Side-chain swaps in a nanobody designed against CggR

The target is a CggR N-terminal DNA binding domain-containing protein, possibly a single domain of it, with the sequence: MFSSLEEEIELIKRHVTILRLVKELQPVGIIKLSDISGLPQHKVRYSLRILEKKGIIKPSSSGAVITEKAEELLSNLERDIRRIKRELDECLE

The starting nanobody (VHH) has the sequence: QLQLVESGGGLVQAGGSMRLSCAASRNIEYSPVGWHRQAPGKQRELVAKIRPKKIDYADSVKGRFTISRDNTKNTVYLQMNSLKVEDTAVYYCAALDIMLNITYWGQGTQVTVSS

Computed backbone of the complex, before any changes:
Amino acid sequence: MFSSLEEEIELIKRHVTILRLVKELQPVGIIKLSDISGLPQHKVRYSLRILEKKGIIKPSSSGAVITEKAEELLSNLERDIRRIKRELDECLE
Amino acid sequence: QLQLVESGGGLVQAGGSMRLSCAASRNIEYSPVGWHRQAPGKQRELVAKIRPKKIDYADSVKGRFTISRDNTKNTVYLQMNSLKVEDTAVYYCAALDIMLNITYWGQGTQVTVSS
Repeated sequence: MFSSLEEEIELIKRHVTILRLVKELQPVGIIKLSDISGLPQHKVRYSLRILEKKGIIKPSSSGAVITEKAEELLSNLERDIRRIKRELDECLE
Repeated sequence: QLQLVESGGGLVQAGGSMRLSCAASRNIEYSPVGWHRQAPGKQRELVAKIRPKKIDYADSVKGRFTISRDNTKNTVYLQMNSLKVEDTAVYYCAALDIMLNITYWGQGTQVTVSS
């Protein structure tokens, strides 16, 4: 139960790291994102594909850029994480 | 311009512990940051490096030194345990400004390990 949840949490953390770097460095590609983050290129590529599929980033001639959906996601991130933490805490009640 | 100020150095007995701090003048949350050291007559060497998703250590300090980051204080730390006389050096922090692609260096802090 918790081991698969922990795996999903690690994926979310990776995607958020990549998204924040794209926001700061855009337009930006896999090689630079890998070098800055310390993630291997194949994990960066996977995160970019997931973020693109969800409409959070889009390609450009010079690399990945964020969309308005990215801004919405990031502006709500703290609230959404705190809500999930509170839901988990209810298991202790 | 990114400014870095190291602190926490000094004299310590072998086997002791010490924590160095590298305070940045602005947010370095996504910046690669490294601690380097230079002993007298030696070349400067990388000791530890922290990136958002990776930490690397020189073989000579693995298991004894720990690099960490506190983004609320824009500060990177080097916790040094089980210190040896061979760890005596001036310790420098270096951070990459990811927007400018420029590496900035601090002025250094002396660490002296006595036997």

The site comprises helical target residues from E10 to L25 and from K32 to S37, together with the loop residues G38 and L39. In the starting design, the binder's CDR1 meets target R20, L21 and I36, its CDR2 lies against T17, D35 and S37 to L39, and its CDR3 covers E24, L25 and I36. Numbering is sequential along each chain and follows no antibody scheme.

Every structure and binding outcome here is predicted by computation, not measured. Each variant carries one swap and is compared with the template, the best design up to that point.

The R51Q variant, altered in CDR2, ranks far worse than the starting design. Binder R51 hydrogen-bonds to the backbone of target D35 and rests against G38, whereas the glutamine variant cannot be placed reliably on the target. Glutamine can also donate hydrogen bonds, so what it lacks may be arginine's reach or positive charge.

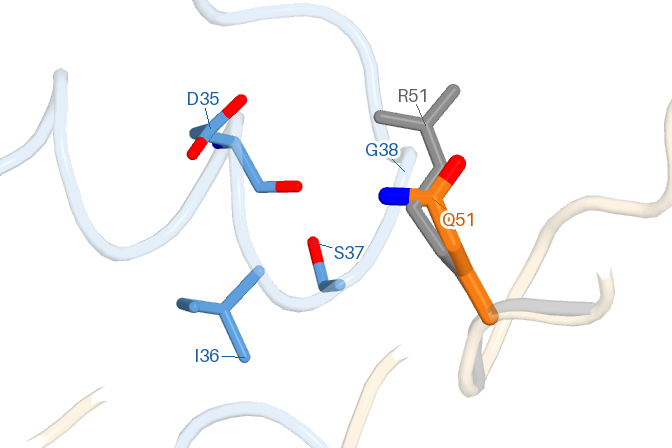
R51Q laid onto the template's pose, with the old side chain in gray, the new one in orange and target D35, I36, S37 and G38 in blue. Dashes in these pictures mark polar contacts in a single prediction; the discussion ignores those that don't recur across predictions.

With I98Q in CDR3, predicted affinity falls sharply. Binder I98 sits against target L25 and I36, and with glutamine in its place no dependable binding arrangement emerges. Both target side chains are aliphatic, so an amide buried against them would probably give up water without finding a hydrogen-bond partner.

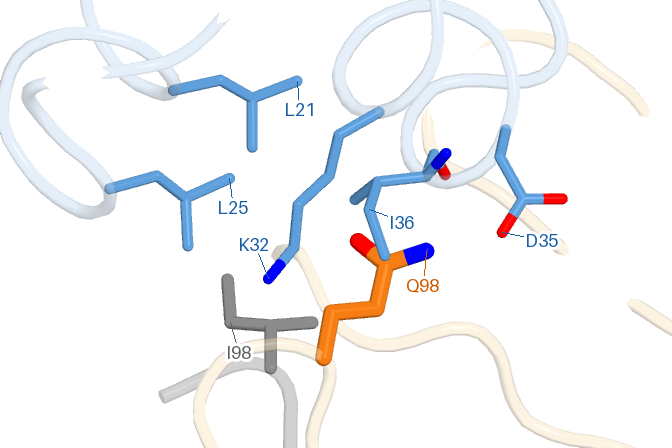
I98Q superimposed on the template's pose, near target L21, L25 and I36.

The R51E swap makes the modelled interface deteriorate severely. The arginine's contacts with target D35 and G38 give way to a complex of uncertain geometry. A charged glutamate cannot donate a hydrogen bond to a backbone carbonyl, and it may also be repelled by the acidic side chain of D35.

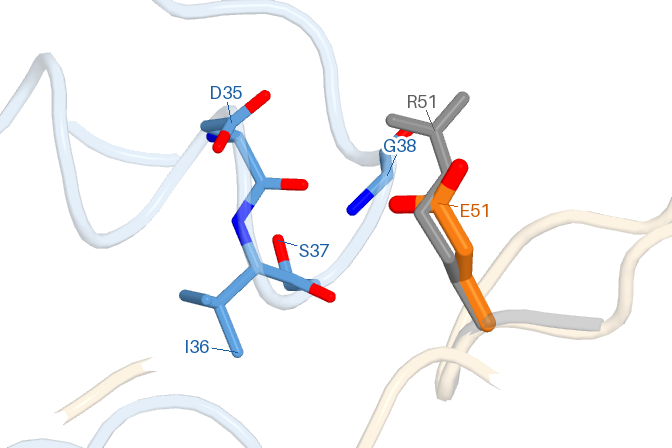
R51E laid onto the template's pose beside target D35 to G38.

At the neighbouring CDR2 position, P52I ranks far worse. Binder P52 lies against target S37, while the isoleucine variant has no well-defined position on the target. Proline is compact and restricts its own backbone, so a branched replacement may crowd this spot or loosen the loop.

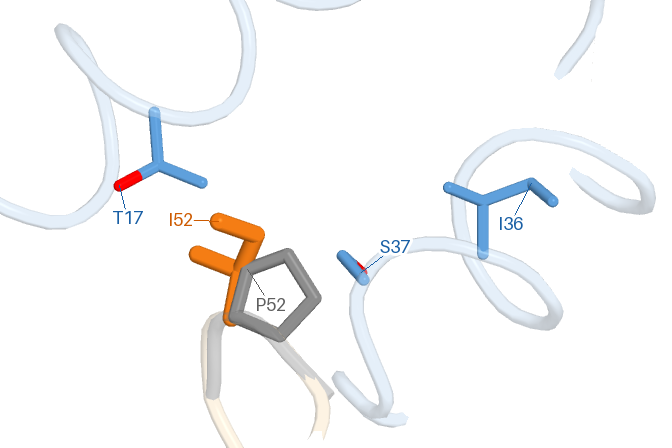
P52I overlaid on the template's pose, with target T17, I36 and S37.

Predicted affinity falls with P52L, though less steeply than with isoleucine. The proline's contact with target S37 is again exchanged for a placement too uncertain to interpret. Taken together, the two swaps suggest that a larger hydrophobic side chain does not make up for the shape of the proline ring.

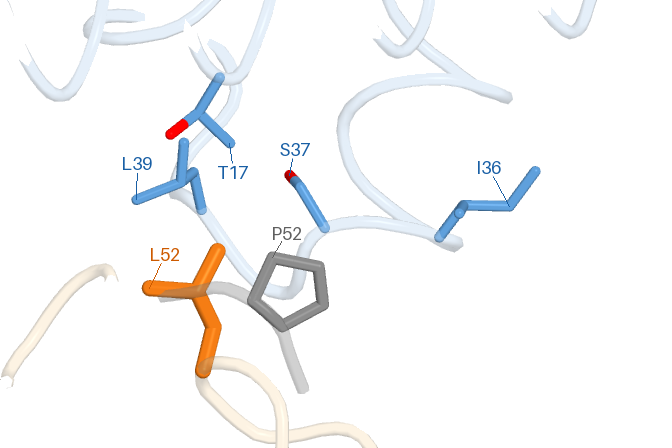
P52L with target T17, I36, S37 and L39.

The I98Y variant ranks far worse than the template. Where isoleucine fits against target L25 and I36, tyrosine leaves the binding geometry unresolved. Since glutamine fares similarly, this patch seems to prefer a moderately sized aliphatic group to a longer side chain with a polar end.

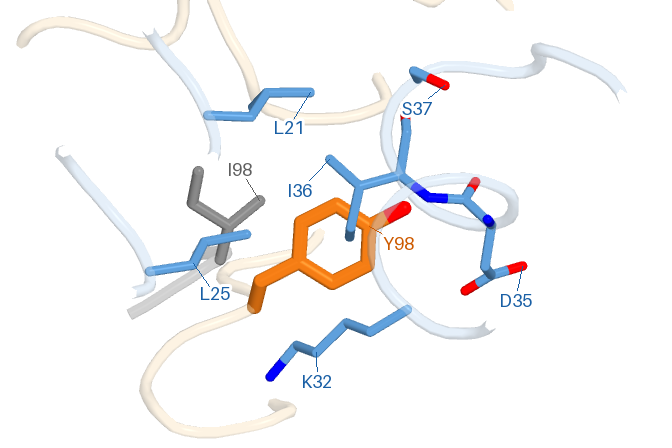
I98Y laid onto the template's pose among target L21, L25, K32 and I36.

With M99R in CDR3, the modelled interface improves greatly. Binder M99 only leans on target E24, whereas arginine keeps that contact and adds a salt bridge, and the adjacent binder I98 now reaches E24 too. Giving the carboxylate a polar partner is the likely source of the gain. This variant becomes the template.

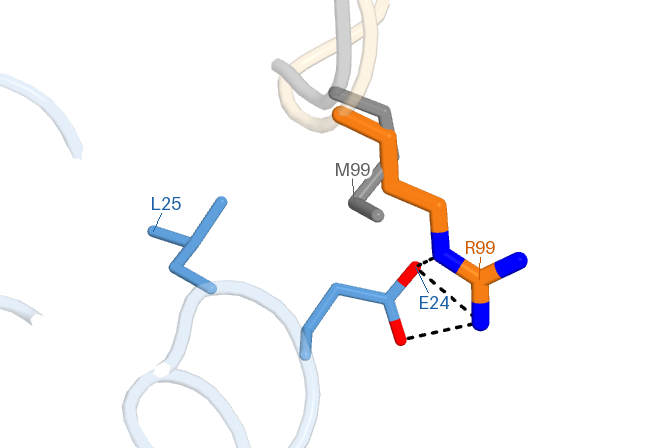
M99R beside target E24 and L25.

The CDR2 swap K54L sends predicted affinity down steeply. Binder K54 touches target G38, but the leucine variant settles into no reliable arrangement. Glycine offers no side chain for leucine to bury itself against, which may contribute, although this modest contact hardly explains so large a loss.

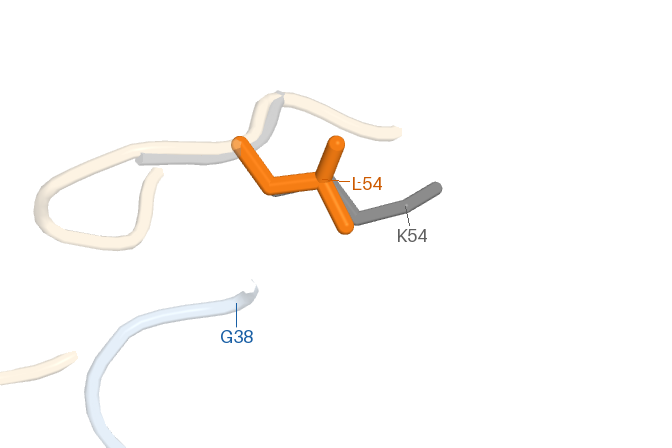
K54L superimposed on the template's pose at target G38.

L96Y, in CDR3, ranks worse. Binder L96 only grazes target I36, while tyrosine makes fuller contact with it, and binder R51 gains a salt bridge to target D35. These apparently favorable changes do not explain the result, and they show that added contacts need not mean a better design. The template keeps L96.

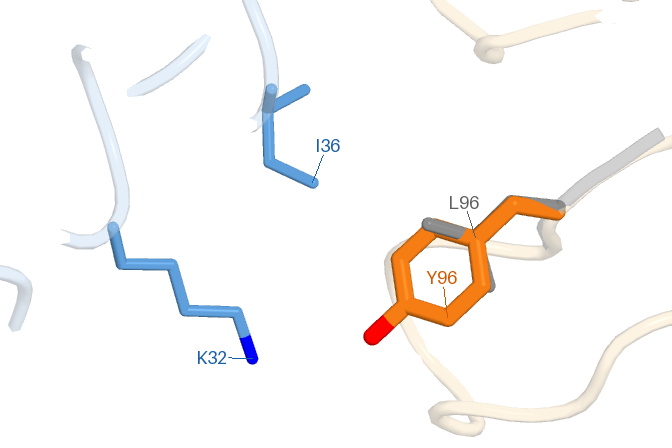
L96Y with target K32 and I36.

Predicted affinity rises with K53M in CDR2. Binder K53 lies against target T17 and L39, and its backbone hydrogen-bonds to that of S37. Methionine preserves all of this and also contacts target R14. A neutral chain plausibly suits the nonpolar surfaces of T17 and L39 while avoiding a positive charge near R14. K53M joins M99R in the template.

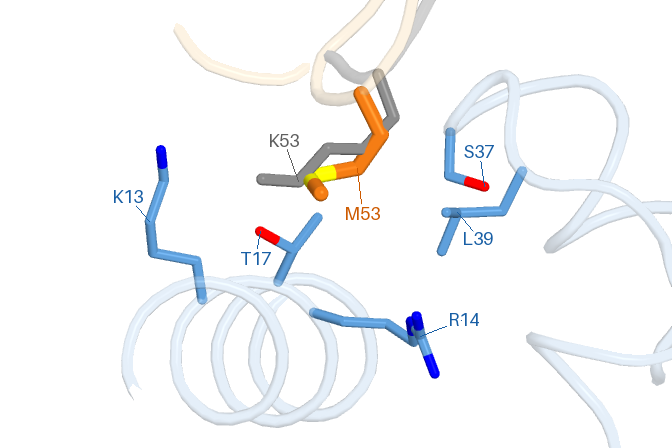
K53M among target K13, R14, T17, S37 and L39.

In CDR1, Y30D causes the modelled interface to deteriorate greatly. Binder Y30 hydrogen-bonds to target R20 and lies along R20 and L21, but the aspartate variant cannot be positioned with any certainty. Although an acid might seem a natural partner for R20, aspartate is probably too short and polar to cover L21 and the hydrocarbon stem of the arginine.

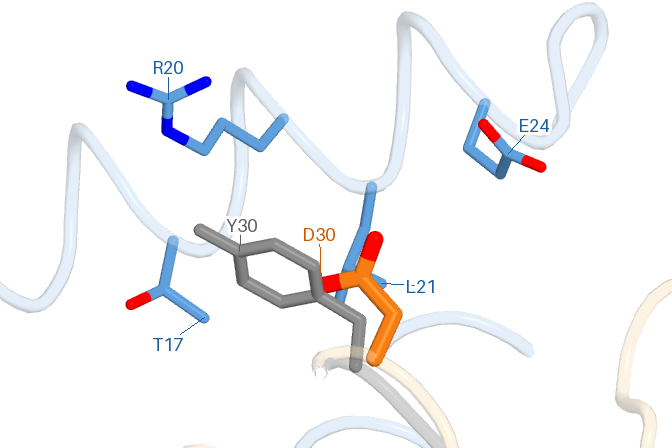
Y30D overlaid on the template's pose, with target T17, R20, L21 and E24.

At the same position, Y30L ranks better. Leucine gives up the tyrosine's hydrogen bond but stays against target R20 and L21, and the neighbouring binder E29 gains a salt bridge to R20. Read alongside Y30D, this suggests that position 30 mainly supplies nonpolar surface, while the charge of R20 can be met from next door. Y30L is carried forward with K53M and M99R.

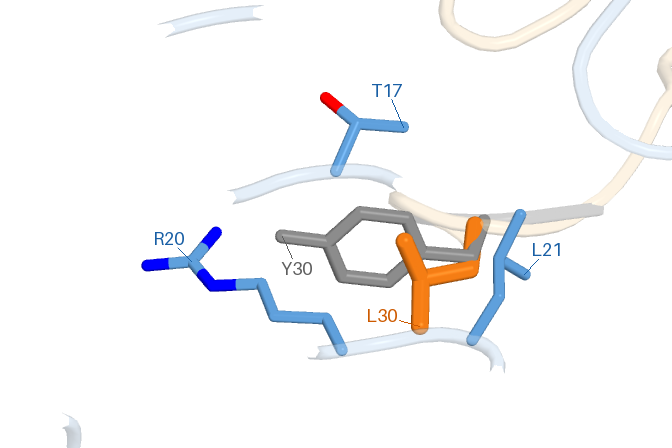
Y30L beside target T17, R20 and L21.

R99H leaves predicted affinity about where it was. Histidine remains against target E24 and replaces the salt bridge with a hydrogen bond, while binder I98 loses its contact with E24. Because histidine is usually uncharged at neutral pH, a polar interaction with the carboxylate may matter more than a full positive charge. The template retains R99.

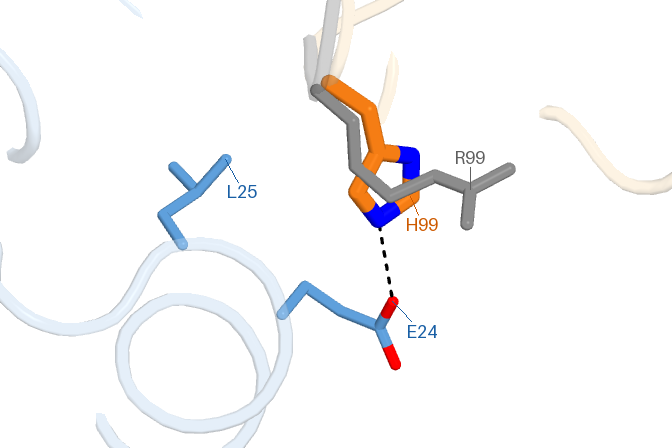
R99H with target E24 and L25.

The modelled interface deteriorates with P32Y in CDR1. Binder P32 rests on target I36, whereas tyrosine, despite its size, makes no consistent contact with the target. The loss may reflect both the missing contact and the removal of proline's restraint on the loop.

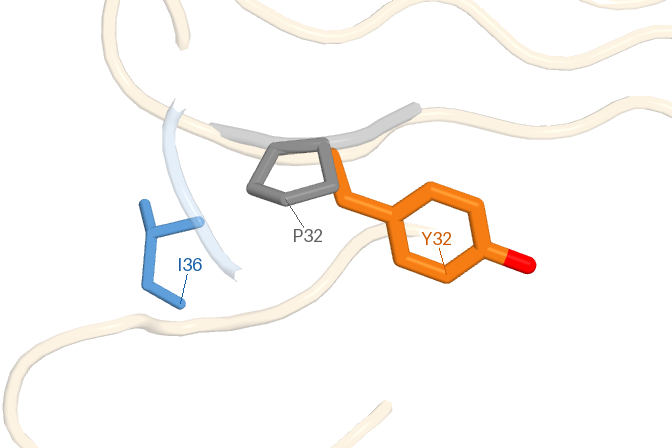
P32Y near target I36.

The K54S variant ranks about level with the template. Serine touches target G38 as lysine does, and binder R51 picks up a contact with target S37. Position 54 thus appears to need neither length nor charge, and the contrast with leucine points to a preference for polar side chains. The swap is not carried forward.

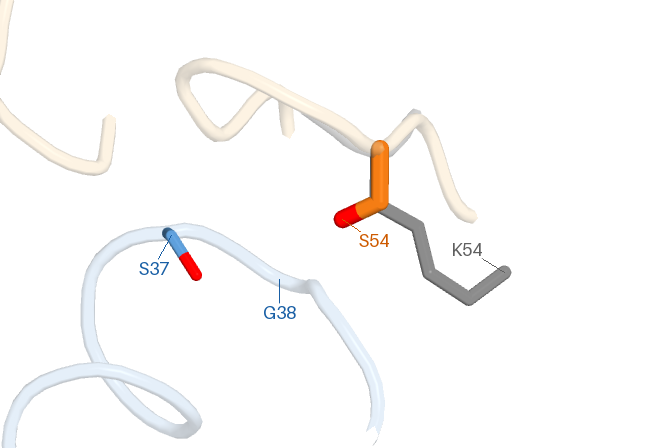
K54S beside target S37 and G38.

With M53L, predicted affinity is essentially unchanged. Leucine keeps methionine's contacts with target R14, T17 and L39 and the backbone hydrogen bond to S37, and both it and binder R51 now also lie against S37. Either neutral, hydrophobic side chain seems to serve here, and M53 stays in the template.

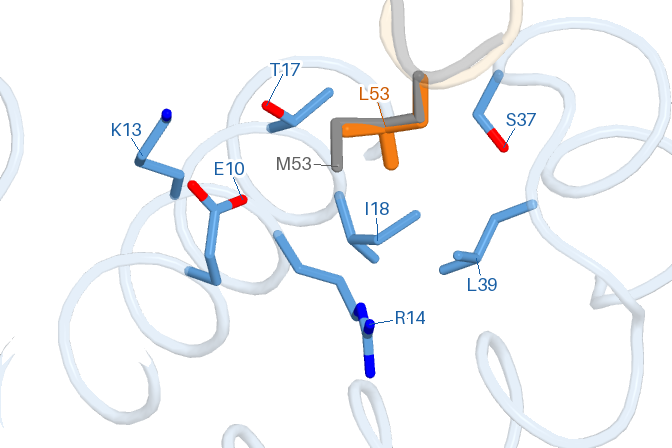
M53L among target R14, T17, S37, L39 and their neighbours.

R51K ranks about the same as the template. Lysine maintains the hydrogen bond to the backbone of target D35 and the contact with G38, and it also touches S37, while binder I98 and R99 lose close packing against target E24. Given the results for glutamine and glutamate, a long, positively charged hydrogen-bond donor appears to be what this position needs. R51 is retained.

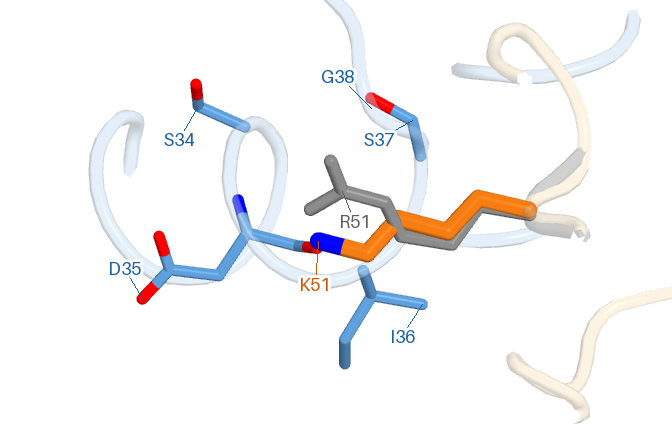
R51K alongside target S34 to G38.

The modelled interface holds steady with R99K. Lysine reproduces arginine's contact and salt bridge with target E24. Elsewhere, binder R51 gains a contact with target S37, and binder I98 no longer reaches E24. This fits the view that several side chains can partner the carboxylate, and the template is left as it is.

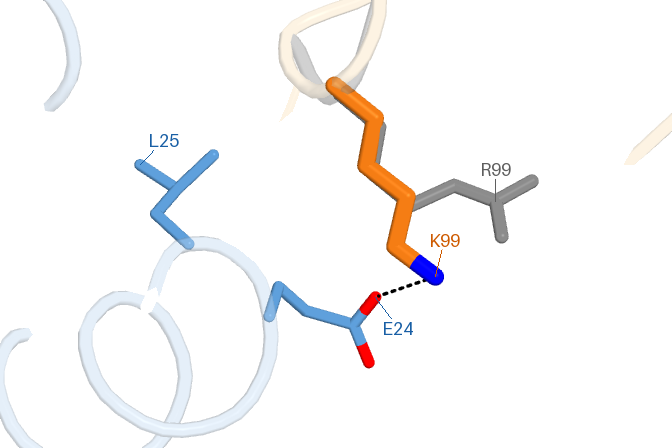
R99K next to target E24 and L25.

The best design overall combines Y30L, K53M and M99R, ranks far better than the start and has a confidently predicted interface. Its sequence is: QLQLVESGGGLVQAGGSMRLSCAASRNIELSPVGWHRQAPGKQRELVAKIRPMKIDYADSVKGRFTISRDNTKNTVYLQMNSLKVEDTAVYYCAALDIRLNITYWGQGTQVTVSS

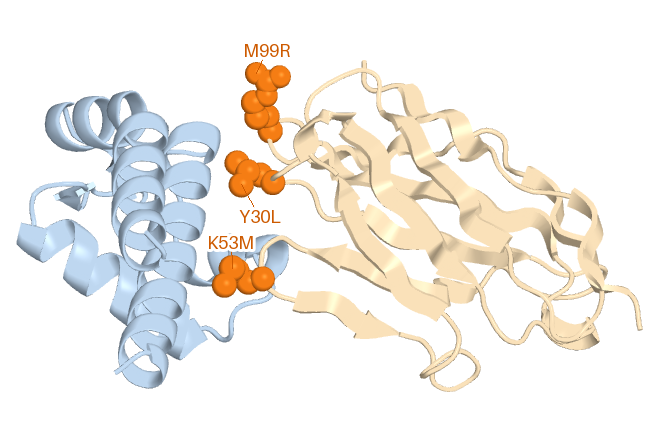
The whole final complex, with the target in pale blue, the binder in pale orange and the side chains that differ from the start as orange spheres.

Against this target, the predictions favor aliphatic side chains on the nonpolar patches, with polar partners for the charged residues beside them. In CDR1, that means leucine at binder position 30 against target R20 and L21, with binder E29 pairing with R20. In CDR3, it means isoleucine at 98 against target L25 and I36, and arginine, lysine or histidine at 99 to engage target E24. In CDR2, they favor arginine or lysine at 51 for the backbone of target D35, methionine or leucine at 53 against target R14, T17 and L39, and a polar residue such as lysine or serine at 54 beside target G38.

The predictions also favor keeping binder P32 and P52, which meet target I36 and S37 respectively, and the backbone hydrogen bond between binder position 53 and target S37. They argue against bulkier replacements for those prolines, an acid at 30 or 51, glutamine at 51 or 98, leucine at 54, and tyrosine at 96 or 98.